# Editing a nanobody against a bacterial nuclease domain

The target was a bacterial Phage-Barnase-EndoU-ColicinE5/D-RelE like nuclease 3 domain-containing protein.

Target sequence: MAGYYDEILGIVEYPNHVIKGYEGALIALGKAEKERFIAVVYKEINGDDGFIITAYFTSKVKLEREVILWQRQE

Starting nanobody, numbered sequentially: QVQLQESGGGLVQPGGSLRLSCAASGFTISTYNLRWYRQAPGEEREFVAFIKRLFGGTNYADSVKGRFTISRDNGKNTLYLQMNSLKPEDTAVYFCVASTFTSGSSWGQGTQVTVSS

Backbone model:
Amino acid sequence: MAGYYDEILGIVEYPNHVIKGYEGALIALGKAEKERFIAVVYKEINGDDGFIITAYFTSKVKLEREVILWQRQE
Amino acid sequence: QVQLQESGGGLVQPGGSLRLSCAASGFTISTYNLRWYRQAPGEEREFVAFIKRLFGGTNYADSVKGRFTISRDNGKNTLYLQMNSLKPEDTAVYFCVASTFTSGSSWGQGTQVTVSS
Repeated sequence: MAGYYDEILGIVEYPNHVIKGYEGALIALGKAEKERFIAVVYKEINGDDGFIITAYFTSKVKLEREVILWQRQE
Repeated sequence: QVQLQESGGGLVQPGGSLRLSCAASGFTISTYNLRWYRQAPGEEREFVAFIKRLFGGTNYADSVKGRFTISRDNGKNTLYLQMNSLKPEDTAVYFCVASTFTSGSSWGQGTQVTVSS
């Protein structure tokens, strides 16, 4: 994901979906080309503390199998 | 250029109610964590209420639980604080604050609330 820093931050700030990750992590999904998502795994801790753990393109997210915590209204 | 403008402060009797507004510009209000803080003369700023970005979960200082309600109207891009059963101890300047872990904090100018007989 080198060179996508601004896109990654934008996805965390206003995602298409947020799904539950492992061990208290969140996964922000941003729509990408060709029916892919950019997935950004992150944690938010105590108010405004937080950090991005990793980010990657994926076509393997099946939203019907995920715990959706938030999604954008269209 | 996140901008916040509070309004709705004023003088109110003990036991009365007041609703503060915080109009946001330069960002979409639901994408930021939002807080109310207050500061009485000679005191440090005190946390009052919180509403979580995106999810909308809320949290309150113990001193205001059951009396104050934080909410937002995403259509008007505005944060609110409904204050009921006001006490003289609630007298302070009230500030709205917007922040995320990917951005710093932005503070409004404050609005005075005075609770007095």

All structures and binding outcomes here were computed, and none was checked by experiment.

## CDR2 and its neighbours

The first variant, F55->W/S103->N, was predicted to strengthen binding and became the working design. In CDR2, W55 kept phenylalanine's hydrophobic contacts with target V18, L26 and W70, but not L69. CDR3 position 103 only grazed target E13 either way, and binder N33 lost its hydrogen bond to target D48. These contacts did not explain the gain.

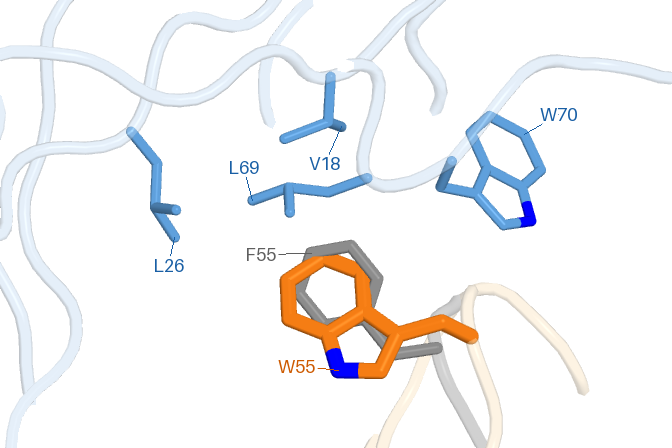
F55->W beside target V18, L26, L69 and W70, with the old side chain gray, the new orange and the target blue. Throughout, dashed lines are the polar contacts of just the one model drawn; some don't hold up in repeat predictions, and the text doesn't count them.

R53->W/L54->F brought a large predicted loss, with no reliable pose. R53 had hydrogen-bonded to the backbone of target V12 and E13 and formed a salt bridge with E44, while L54 lay against target P15 and W70. Losing arginine's charge or crowding the leucine site could have been responsible.

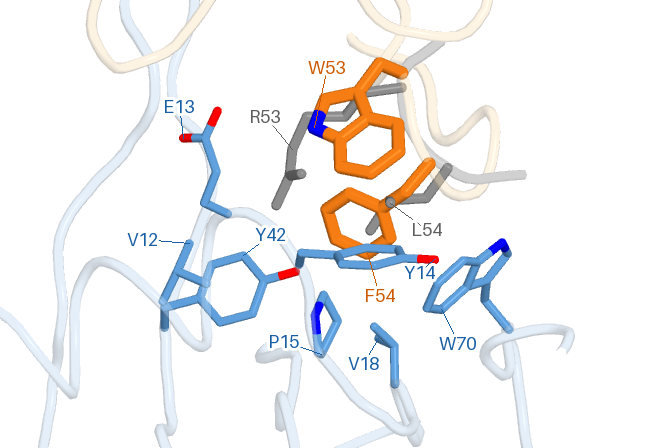
R53->W/L54->F near target V12, E13, P15 and W70.

T31->N/K52->R/W55->F was predicted to bind far worse and could not be placed confidently. T31, in CDR1, had rested on target Y14, and K52 had paired with target E44. Since the starting design already accommodated F55, suspicion fell more on the other edits.

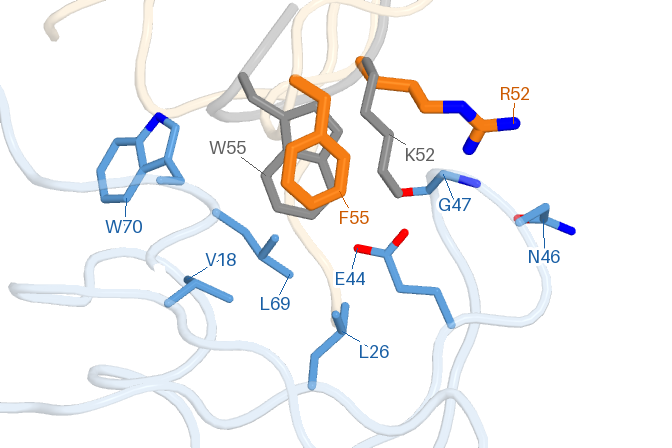
K52->R/W55->F near target V18, L26, E44 and W70.

## CDR1 and CDR3 around target E13

T31->D/T100->D/N103->S was predicted to weaken binding sharply, leaving the pose uncertain. Beyond T31's contact with target Y14, these positions had only brushed target D48 and E13. Adding two carboxylates near an acidic surface plausibly caused repulsion.

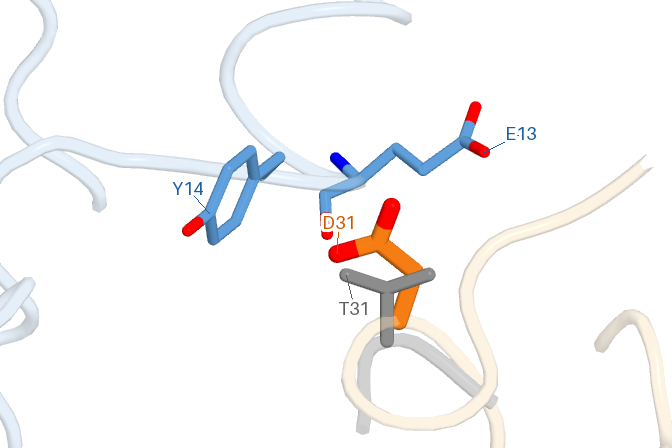
T31->D near target E13 and Y14, overlaid on the earlier pose.

Y32->K/F101->N also gave a large predicted loss, with no dependable model of the complex. Y32 had hardly met target E13, but F101 had nestled among target V12, Y42, E44, D49, G50 and F51. A small, polar asparagine probably could not replace that ring.

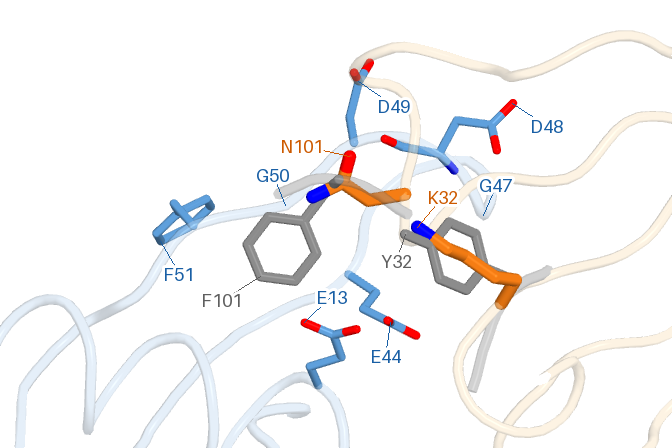
Y32->K/F101->N near target E13, E44, G50 and F51, overlaid on the earlier pose.

With Y32->E/N103->S, predicted binding was much worse and the pose unresolved. Both original residues had only skimmed target E13, so the contacts offered little explanation. Variants with either charge at 32 had now fared badly, hinting that the tyrosine supported the loop's shape.

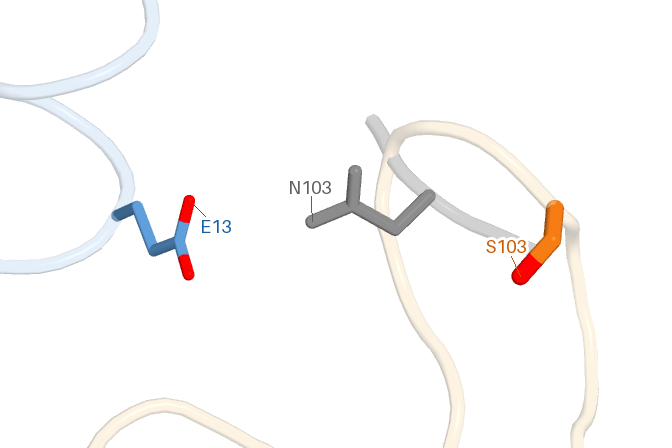
N103->S beside target E13, overlaid on the earlier pose.

## The aromatic site and the target's 44–52 stretch

K52->N/S99->W/F101->W produced a predicted gain and was carried forward. N52 replaced the salt bridge to target E44 with a hydrogen bond. In CDR3, S99 had hydrogen-bonded to target D48, whereas W99 bonded to D49 and covered D49 and G50. W101 lay against target V12, E13, Y42, G50, F51 and I52, and its backbone bonded to E13.

The pose also shifted. Binder N33 now bonded to target E44, while binder R35 swapped its salt bridge with target D48 for a bond to that residue's backbone. The larger rings may have buried more surface, but no edit was isolated.

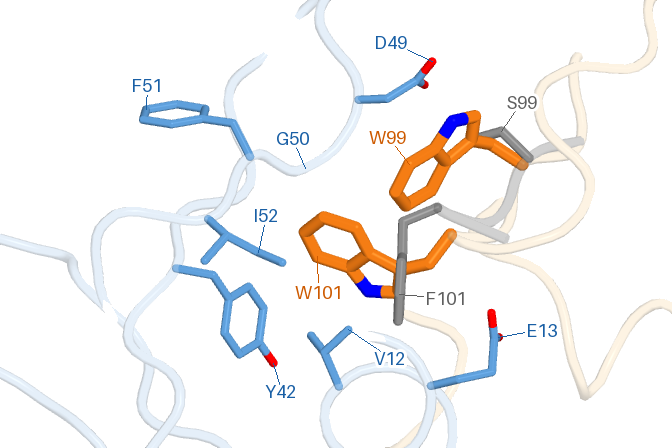
S99->W/F101->W near target V12, Y42, D49 and F51, with the old binder overlaid on the new pose.

## The hydrophobic patch and the interface rim

R53->E/L54->S/W55->Y was predicted to weaken binding greatly, and no convincing pose emerged. It put a negative charge where arginine had bonded to the backbone of target V12 and E13. It also made the residues facing target P15, V18, L26, L69 and W70 smaller and more polar, probably a poor match for that greasy patch.

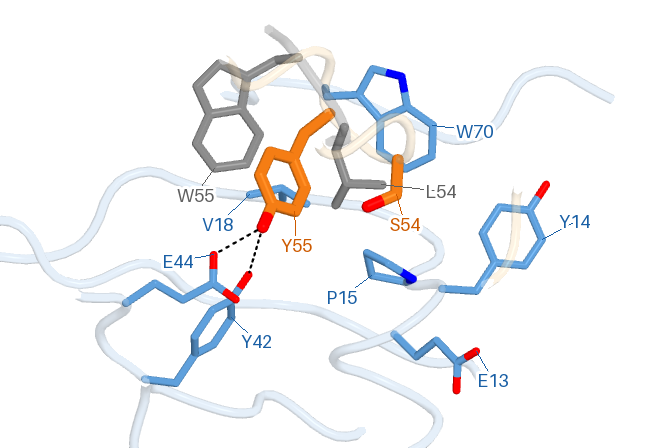
L54->S/W55->Y near target P15, V18 and W70.

A large predicted loss followed L54->W/S105->K, again without a trustworthy pose. L54 had fitted against target P15 and W70, with a backbone bond to W70, and S105 in CDR3 had hydrogen-bonded to target D49. Tryptophan may have been too bulky at 54, although the lysine could also have contributed.

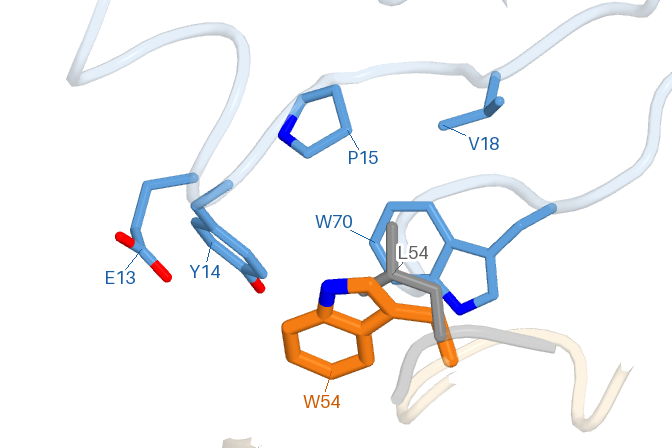
L54->W near target P15 and W70, overlaid on the earlier pose.

G57->S/T100->S was predicted to bind better and became the working design. CDR2 position 57 had no persistent target contact before or after. S100 hydrogen-bonded to target E13, which threonine had merely leaned on. Binder T31 regained target Y14 and binder N33 engaged target G47, while binder R35 and Y37 lost bonds to the target backbone. The serine–glutamate bond may have helped.

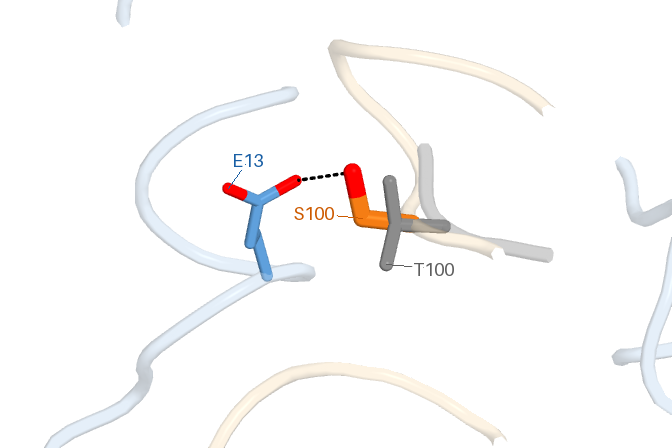
T100->S beside target E13.

## Side chains facing the acidic surface

N33->Q/S100->R was predicted to bind much worse. Q33 kept the hydrogen bond to target E44 but lost the one to target G47's backbone. R100 replaced serine's hydrogen bond to target E13 with a salt bridge, and binder W101 stopped packing against target E44. The longer side chains may have disturbed a close fit, despite the new charge pair.

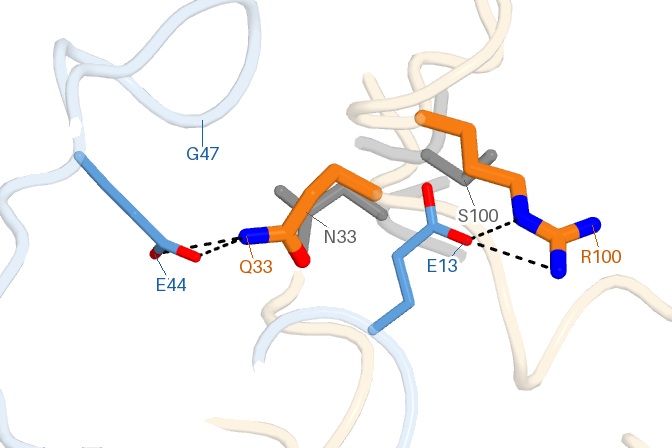
N33->Q/S100->R near target E13, E44 and G47.

For N33->W/T102->R, the predicted loss was large and the pose unreliable. N33 had linked target E44 and G47, while T102 in CDR3 had sat against target L9 and E13, hydrogen-bonding to the latter. Both replacements were much larger, and tryptophan seemed especially unlikely to reproduce asparagine's compact bonding.

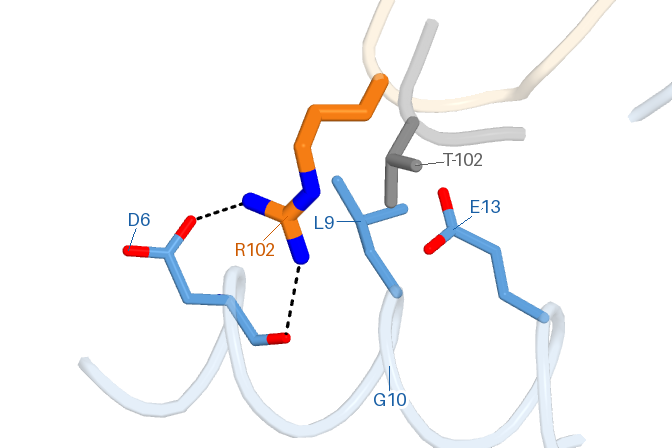
T102->R near target L9 and E13.

W99->D/W101->F was predicted to weaken binding severely and yielded no credible pose. W99 had covered target D48 and D49, so aspartate brought like charges together. F101 lacked the indole NH that probably supplied W101's hydrogen bond to target E44. Earlier designs had accommodated F101, making D99 the likelier culprit.

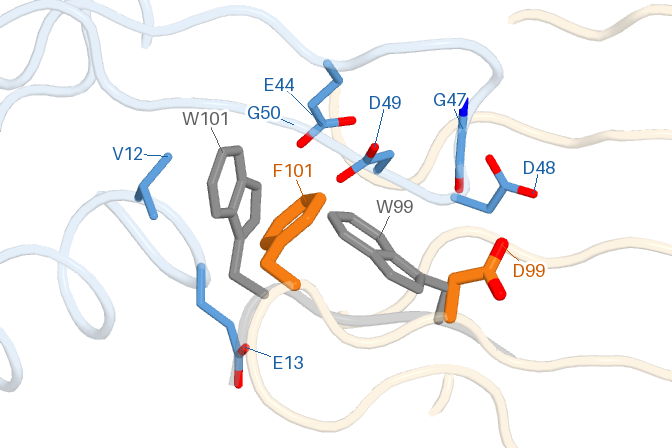
W99->D/W101->F near target V12, E44, D48 and D49, overlaid on the earlier pose.

T31->F/R53->F likewise brought a large predicted loss and no settled pose. A bulky ring replaced the threonine against target Y14, and F53 could reproduce neither arginine's bonds to the target V12 and E13 backbone nor its salt bridge with E44. Every replacement of R53 had accompanied a loss, though always alongside other edits.

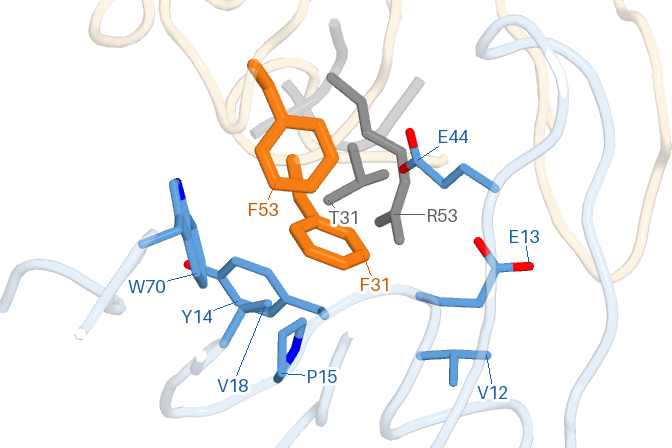
T31->F/R53->F near target V12, E13, Y14 and E44.

## The target's 46–48 loop and flanking contacts

R35->K/W55->F was predicted to strengthen binding, and both edits were kept. In CDR1, K35 preserved the salt bridge to target D48 and the bond to target N46's backbone that arginine had by then, and added packing against G47. F55 touched target V18 as well as L26, L69 and W70. Either may have fitted more snugly. Since swaps in both directions at 55 had accompanied gains, neither ring was clearly superior.

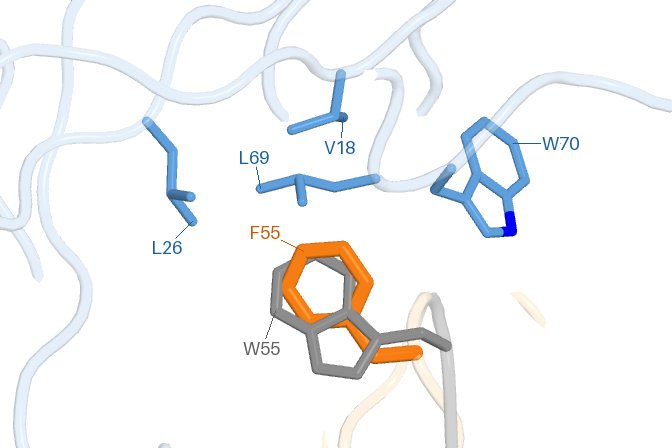
W55->F among target V18, L26, L69 and W70.

Predicted binding became far worse with N33->D/N52->Y. D33 lost its hold on target E44 and G47, plausibly because aspartate lacks the amide's hydrogen-bond donor and repels glutamate. Y52 bonded to target Y42 and packed against E44, which N52 had by then only grazed. However, binder T31, K35 and F50 lost contacts with target Y14, N46 and G47, respectively.

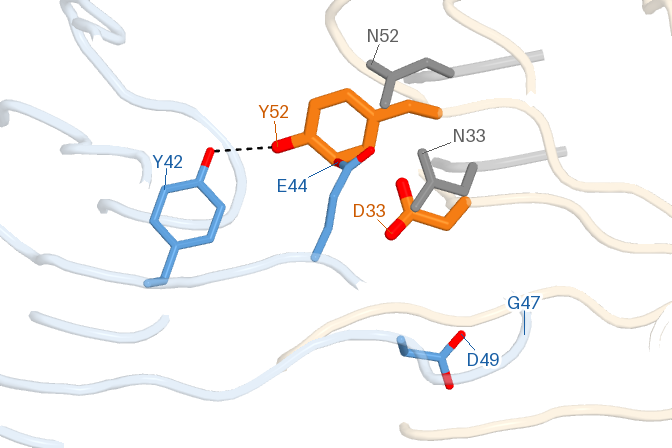
N33->D/N52->Y near target Y42, E44 and G47.

T102->K/S105->R left predicted binding essentially unchanged and was not adopted. K102 retained the packing on target L9 and E13 and its backbone bond to E13, but lost threonine's side-chain bond. R105 formed a salt bridge with target D48, which serine had scarcely reached. The two effects may have cancelled.

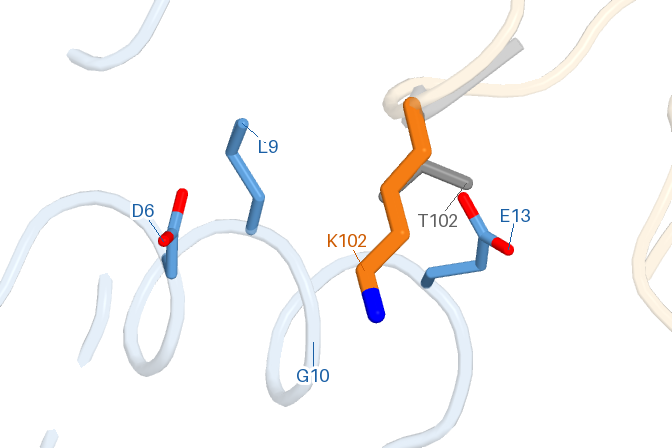
T102->K near target L9 and E13.

## The whole interface

The best design carried R35->K/K52->N/G57->S/S99->W/T100->S/F101->W/S103->N. It had a confidently modelled interface and was predicted to bind far better than the start.

Final nanobody: QVQLQESGGGLVQPGGSLRLSCAASGFTISTYNLKWYRQAPGEEREFVAFINRLFGSTNYADSVKGRFTISRDNGKNTLYLQMNSLKPEDTAVYFCVAWSWTNGSSWGQGTQVTVSS

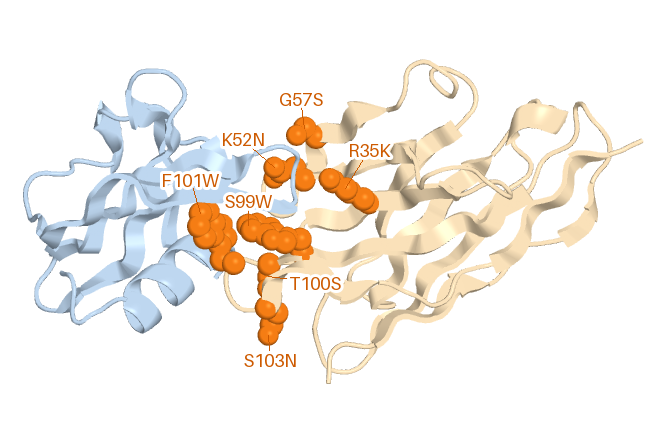
The final complex, with the target pale blue, the binder pale orange and side chains differing from the start as orange spheres.

Although edits were never tested singly, the predictions favored aromatic packing surrounded by well-placed polar groups. In CDR3, that meant W101 against target V12, Y42, F51 and I52, W99 over target D48 and D49, and small hydroxyl side chains at 100 and 102 near target E13. In CDR2, they favored R53 for the target's V12–E13 backbone and E44, L54 against target P15 and W70, and phenylalanine or tryptophan at 55 for the hydrophobic patch. In CDR1, they favored T31 on target Y14, N33 between target E44 and G47, and a positive residue at 35 facing target D48.

The predictions argued against acidic residues facing this acidic surface, extra bulk at binder positions 33 or 54, and giving up R53 or the ring at 101. An added salt bridge was not enough to ensure a predicted gain.